# Reading a minibinder's interface with yeast HUB1

The surface this binder covers on HUB1, a ubiquitin-like modifier from Saccharomyces cerevisiae, consists mainly of one helix and the loop after it. Exposed hydrophobic side chains lie there among charged and polar neighbours, facing an 83-residue helical minibinder. Every structure and binding outcome here comes from computation rather than experiment.

Target sequence: MIEVVVNDRLGKKVRVKCLAEDSVGDFKKVLSLQIGTQPNKIVLQKGGSVLKDHISLEDYEVHDQTNLELYYL

Starting binder sequence: SEEEEEEKKEEYKFLIVALAKLIDPSDPSFMAAMALFQAIEGGISLEELERRLRRFIEQALARARERGDEDFARILERALEMV

Modelled complex:
Amino acid sequence: MIEVVVNDRLGKKVRVKCLAEDSVGDFKKVLSLQIGTQPNKIVLQKGGSVLKDHISLEDYEVHDQTNLELYYL
Amino acid sequence: SEEEEEEKKEEYKFLIVALAKLIDPSDPSFMAAMALFQAIEGGISLEELERRLRRFIEQALARARERGDEDFARILERALEMV
Repeated sequence: MIEVVVNDRLGKKVRVKCLAEDSVGDFKKVLSLQIGTQPNKIVLQKGGSVLKDHISLEDYEVHDQTNLELYYL
Repeated sequence: SEEEEEEKKEEYKFLIVALAKLIDPSDPSFMAAMALFQAIEGGISLEELERRLRRFIEQALARARERGDEDFARILERALEMV
């Protein structure tokens, strides 16, 4: 179990508990429940690179307390 | 007690998350999961949460059976027993 920090462009932080083995797509579903926005309305980036839904968080080297950037479509 | 109620609501949040991971976001059941999660955050009573959660699981189960998703149907049947 890890906690990922998701930052939006307004400076709001959302902390999401998840498994490192989760896909980005599954992570976006969990985030969507917490923020009330459908997964197809959001994009996640790490270091300016868009994260693809079918790749796991661990494959993107997302660890406990890693920061991700949230953008709304 | 109020503490026991909040602990149970947290357990239901975990159940909703686990089920939502198995639901396609385009399925109406996903929007229902989102609405339930938000209702918990908004202070729904435990009694009403349990009623709406049972209805959610039952509706998701009907859809899973209709499309022949036996593995998900079994997961939903077990989830229904927990509520």

On the binder's first helix, Val17 and Ala20 rest against target Leu33, while Lys21 forms a salt bridge with target Asp22. Binder Pro25, in the following loop, and Phe30, on the second helix, both meet target Lys29 and Pro39. Further along, binder Met34 lies across target residues 32, 33 and 36 to 38. Each variant is made from, and compared with, the best design so far.

## The two contact helices and their connecting loop

If Lys21Arg/Asp24Gly/Phe37Tyr/Gln38Arg is tested, it is predicted to come out far behind the starting design. Three of these changes alter contacts: Lys21 supplies the salt bridge, Phe37 covers target Leu33 and Gln34, and binder Gln38 hydrogen-bonds to the backbone of target Leu33. Asp24 has no lasting contact. The variant cannot be placed reliably on the target, and no single change can be blamed.

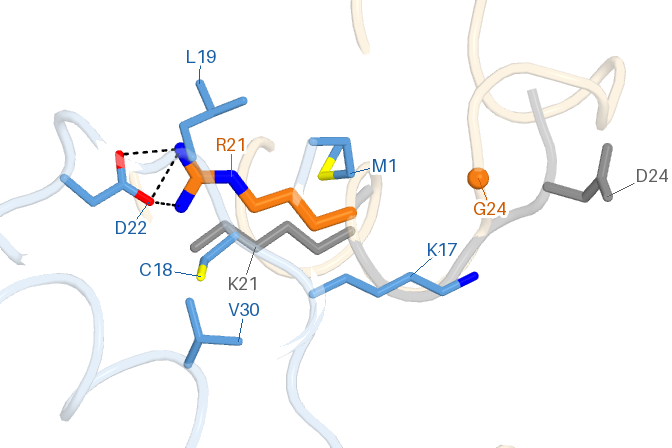
Lys21Arg and Asp24Gly near target Met1, Lys17, Asp22 and Val30, with the old binder overlaid on the new pose, old side chains gray, new ones orange and target residues blue. These views use one predicted model apiece and draw its polar contacts as dashes; the text counts only contacts that most of the models share.

Assuming the binder acquires Val17Ala/Asp24Ser/Met31Gln/Ser45Glu, the complex is expected to be about as stable as before. The smaller Ala17 keeps target Val30 but no longer reaches Leu33, and Gln31 only grazes target Gln38, where methionine fits closely. Binder Phe14 gains a contact with target Met1, while loop positions 24 and 45 stay uninvolved. Small gains and losses may cancel, and the starting design stays.

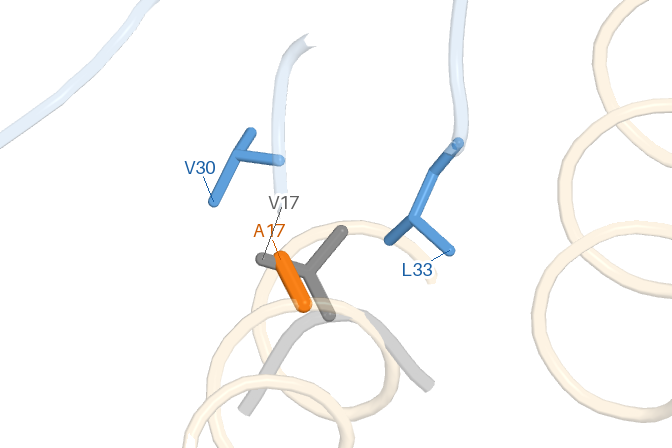
Val17Ala beside target Val30 and Leu33.

With Met31His alone, the binder is predicted to underperform the starting design by a wide margin. Met31, on the second helix, lies against target Gln38, and with histidine no dependable binding arrangement emerges. Since glutamine is tolerated in the previous variant, a rigid ring may suit this spot less well than a flexible chain.

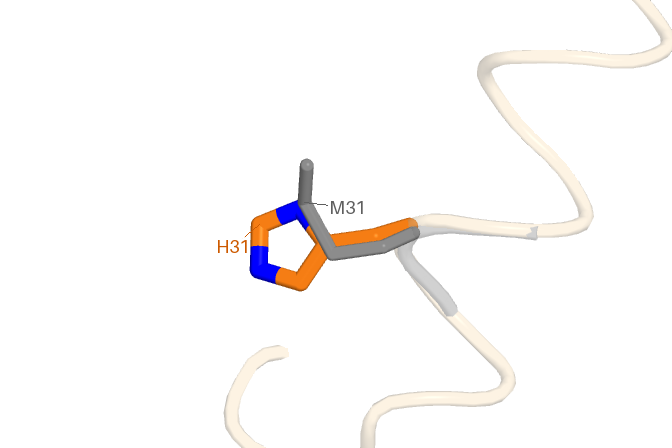
Met31His, with the old binder overlaid on the new pose.

With Met31Gln/Ala62Glu, modelled binding holds steady. Gln31 again only brushes target Gln38, and position 62, on the third helix, has no regular target contact in either form. Methionine's close packing therefore seems dispensable. Neither change is adopted here.

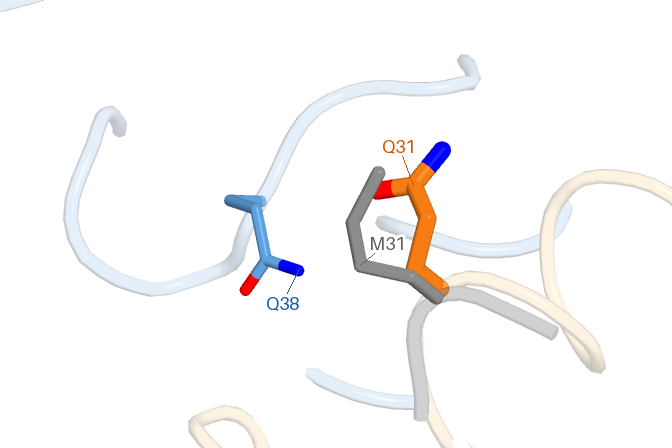
Met31Gln beside target Gln38.

Ile23Met neither helps nor hurts computed binding. This loop residue hydrogen-bonds to target Lys29 through its backbone, which both amino acids can do, probably explaining the tolerance. Binder Phe30 adds a contact with target Gln38 to no evident benefit, and the starting design remains.

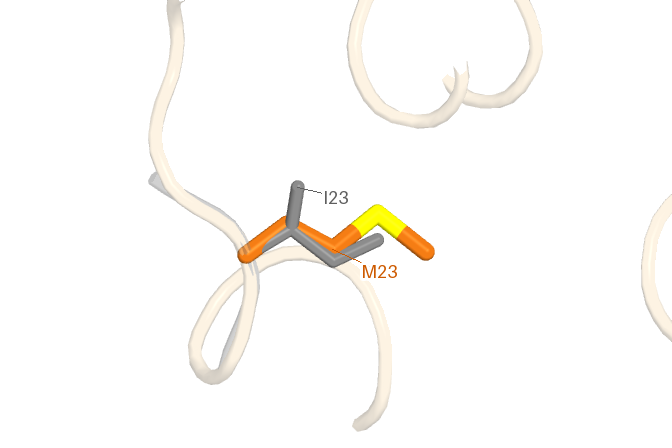
Ile23Met in the binder's connecting loop.

## Along the target helix

Predicted engagement of the target strengthens with Val17Ala/Glu66Ala. As before, Ala17 keeps target Val30 and gives up Leu33, while binder Phe14 reaches target Met1. Position 66, on the third helix, has no stable target contact before or after. Because Val17Ala also appears in a neutral variant, the gain may depend on Glu66Ala or on leaving out the earlier companions; the contacts cannot tell us. Both changes are carried forward.

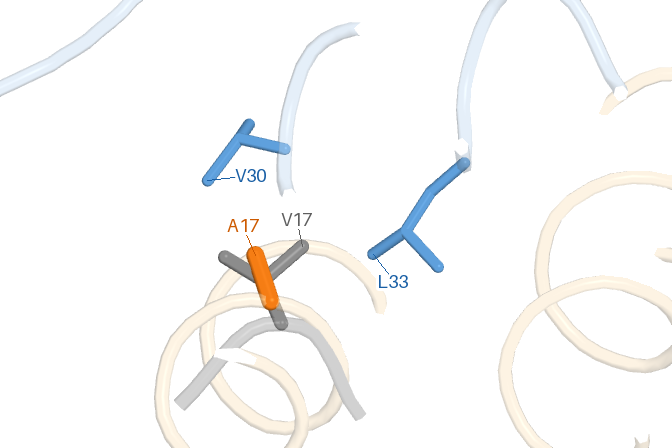
Val17Ala with target Val30 and Leu33.

If Glu41Leu is added, it is expected to come out ahead of the best design so far. Glutamate at this second-helix position has no consistent partner on the target, whereas leucine rests against target Gln34. The benefit could come from covering that glutamine's methylene groups, or from removing a charge at the edge of the interface. Leu41 is kept.

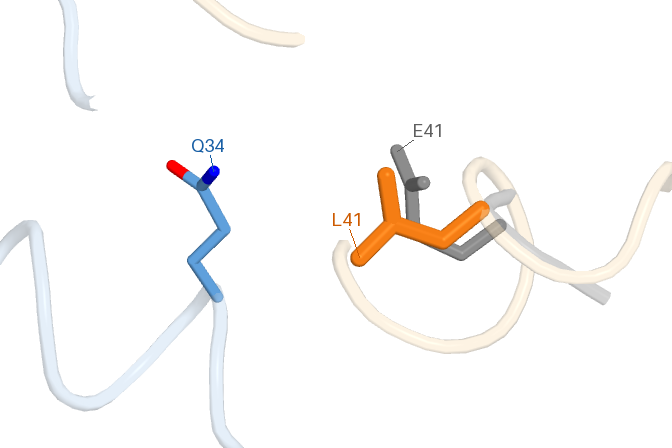
Glu41Leu beside target Gln34.

Should the binder acquire Phe30Ala, the complex is predicted to be far less stable. In the best design so far, Phe30 touches target Lys29, Leu33, Gln38 and Pro39, bridging the helix and its loop. Alanine's methyl group cannot span that distance, which plausibly explains why the variant has no reliable placement.

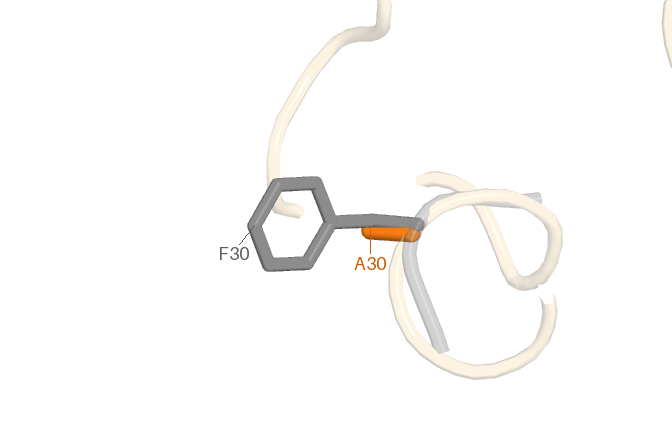
Phe30Ala, with the old binder overlaid on the new pose.

Carrying Phe37Trp, the binder outperforms the best design so far in the prediction. Both rings lie on target Leu33 and Gln34, but the larger indole may cover them more fully. The gain comes even though binder Phe30 loses target Gln38 and binder Leu41 draws back from target Gln34. Trp37 is carried forward.

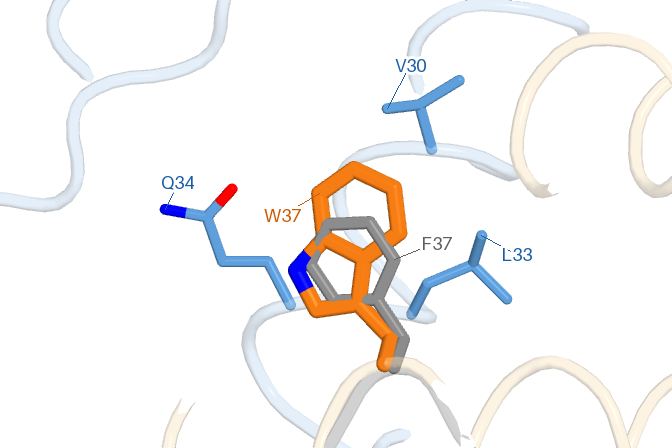
Phe37Trp with target Val30, Leu33 and Gln34.

With Leu22Tyr/Phe30Thr/Trp37Leu/Leu41Thr, modelled binding drops sharply, leaving no trustworthy pose. Beforehand, Leu22 and Leu41 only skim target Lys29 and Gln34, respectively, whereas Phe30 and Trp37 both press on target Leu33 and its neighbours. Losing the two rings is a likely cause, though the four changes cannot be separated.

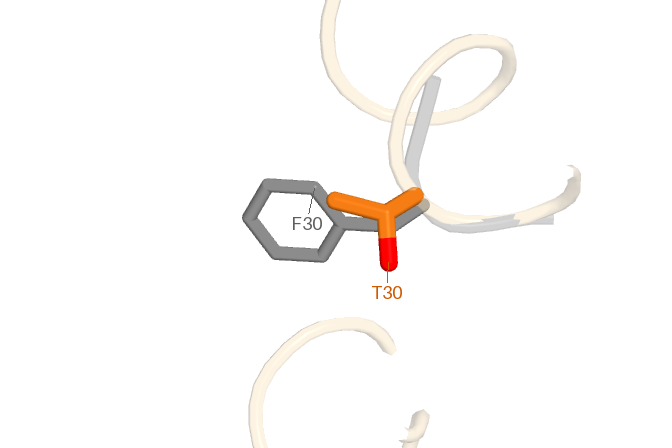
Phe30Thr, with the old binder overlaid on the new pose.

Phe14Ile/Ile23Met/Glu58Arg/Ala62Glu helps predicted binding. Ile14 gives up the first helix's contact with target Met1, Met23 preserves the backbone bond to target Lys29, and third-helix positions 58 and 62 stay off the interface. These contacts do not explain the gain, and Ile23Met and Ala62Glu each appear in earlier neutral variants. All four changes are kept as a group.

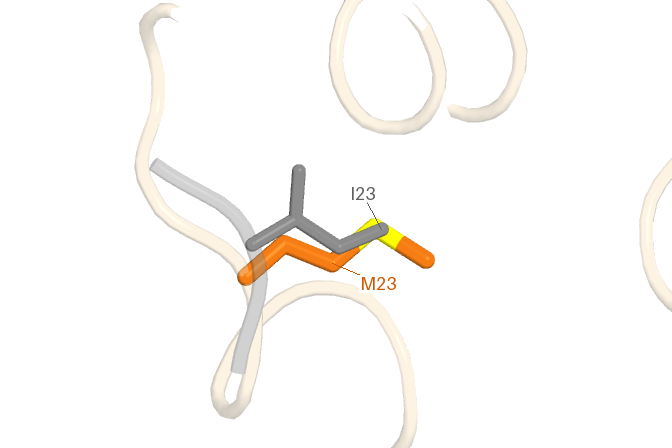
Ile23Met in the loop between the binder's first two helices.

Computed engagement wanes greatly with Ala17Met/Trp37Tyr. Met17 reaches target Leu33 as well as Val30, and Tyr37 still meets target Leu33 and Gln34. Binder Phe30 trades target Leu33 for target Gln38, while binder Gln38 and Leu41 pick up target Gly36 and Gln34, respectively. Added contacts evidently need not mean a better fit. Bulk at 17 may shift the binder, or tyrosine's smaller, hydroxyl-bearing ring may replace the indole poorly, but neither effect is isolated.

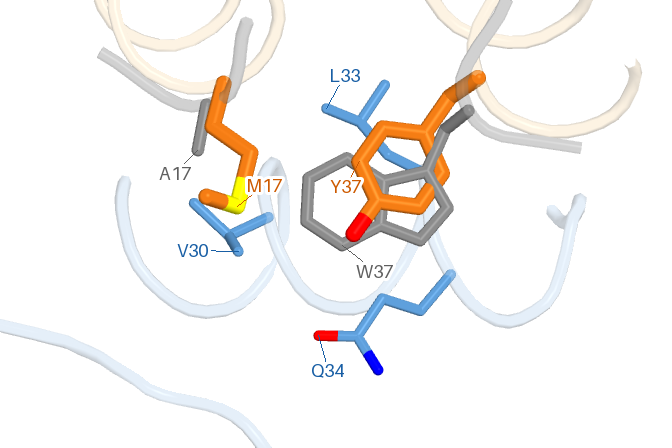
Trp37Tyr and Ala17Met with target Val30, Leu33 and Gln34.

## The face of the binder's second helix

If Phe30Ile is tested, it is expected to fall far behind the best design so far. Phe30 here contacts target Lys29, Leu33 and Pro39, and the isoleucine variant finds no convincing bound position. Hydrophobicity alone seems insufficient: a flat ring can lie against proline and the carbon chain of lysine in a way a shorter, branched side chain probably cannot.

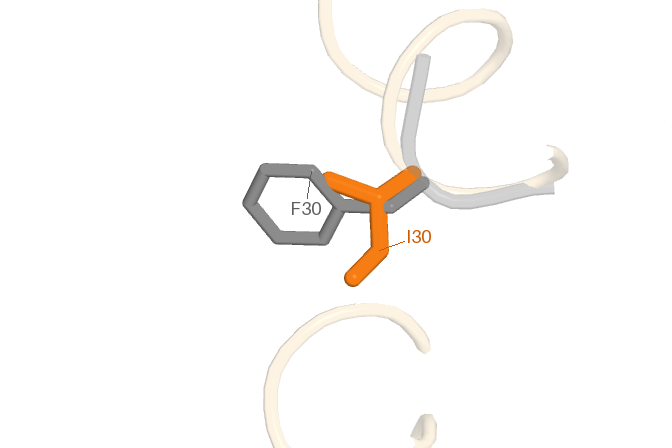
Phe30Ile, with the old binder overlaid on the new pose.

Assuming the binder takes on Ser29Asp/Met31Glu, the modelled complex becomes much less stable, and its geometry is uncertain. Ser29 has no persistent target contact and Met31 now only grazes target Gln38, so lost packing explains little. Two new negative charges near the interface may be costly to shield from water, or may disturb the start of this helix.

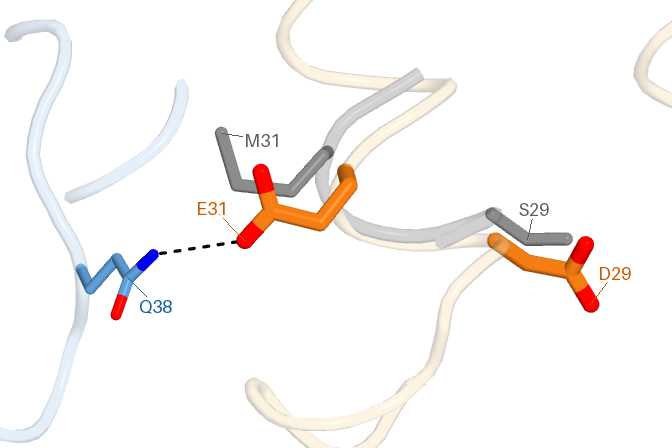
Met31Glu and Ser29Asp near target Gln38.

With the reversal Trp37Phe, the binder is predicted to underperform the best design so far. Phenylalanine still covers target Leu33 and Gln34. Binder Glu10 even gains a salt bridge to target Lys17, and binder Lys21 and Phe30 add packing against target Asp22 and Gln38, respectively. These do not compensate, supporting the inference that the larger ring itself matters. Trp37 stays.

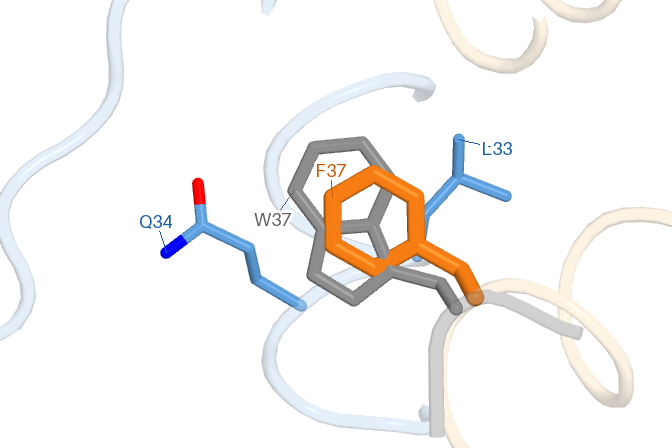
Trp37Phe beside target Leu33 and Gln34.

With Phe30Asn/Ala33Leu, computed binding falls steeply and no credible pose remains. Small, polar asparagine replaces the ring lying on target Lys29, Leu33 and Pro39, while leucine adds bulk where binder Ala33 just reaches target Leu33. The result fits the other Phe30 replacements, although crowding at binder position 33 could contribute.

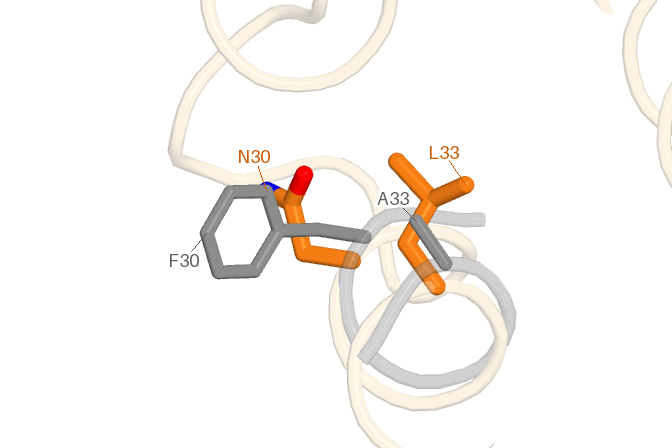
Binder changes Phe30Asn and Ala33Leu, with the old binder overlaid on the new pose.

Leu41Thr neither improves nor harms predicted binding. With Trp37 present, Leu41 makes only glancing contact with target Gln34, so little is lost when threonine lets it go. Binder Phe30 also regains target Gln38. The earlier benefit of Glu41Leu may thus reflect removal of the charge, or packing that matters less beside tryptophan. Leu41 is retained.

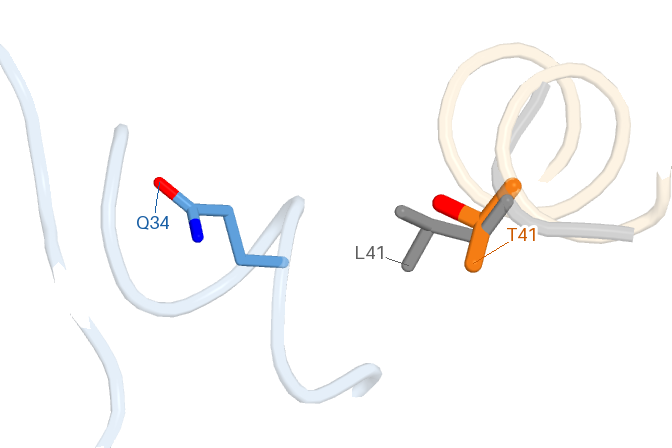
Leu41Thr near target Gln34.

## The interface as a whole

The best design overall carries Phe14Ile/Val17Ala/Ile23Met/Phe37Trp/Glu41Leu/Glu58Arg/Ala62Glu/Glu66Ala. It is predicted to bind far better than the starting design, and its interface is modelled with confidence.

Final binder sequence: SEEEEEEKKEEYKILIAALAKLMDPSDPSFMAAMALWQAILGGISLEELERRLRRFIRQALERARARGDEDFARILERALEMV

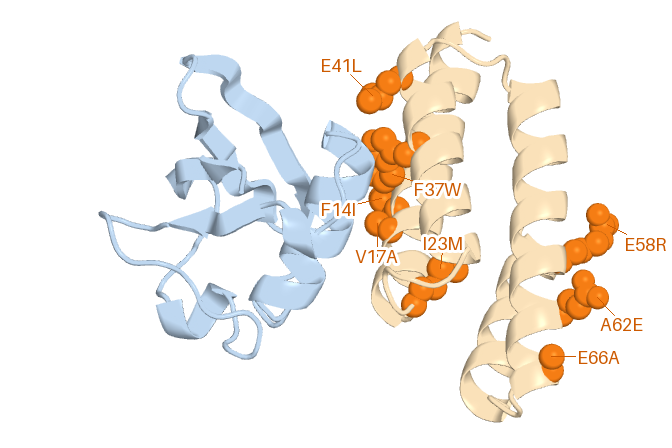
The whole final complex, with the target pale blue, the binder pale orange and side chains that differ from the start as orange spheres.

The predictions favor a binder that surrounds target Leu33 with hydrophobic side chains, two of them aromatic. Phenylalanine at binder position 30 links that leucine to target Lys29 and Pro39, and tryptophan at 37 does better than phenylalanine over target Leu33 and Gln34. Binder Ala20, Pro25 and Met34 complete the packing, though none is varied. Around them, binder Lys21 pairs with target Asp22, the binder's backbone bonds to target Lys29 and Gln38, and binder Gln38 bonds to the backbone of target Leu33 and Gln34. The separate worth of these polar contacts is untested.

Elsewhere on the binder, the predictions favor a flexible, uncharged residue at 31, an uncharged one at 41 and, more tentatively, a small one at 17. They argue against replacing Phe30 with a smaller, nonaromatic side chain, shrinking Trp37, placing histidine at 31, or putting acidic residues at 29 and 31 together.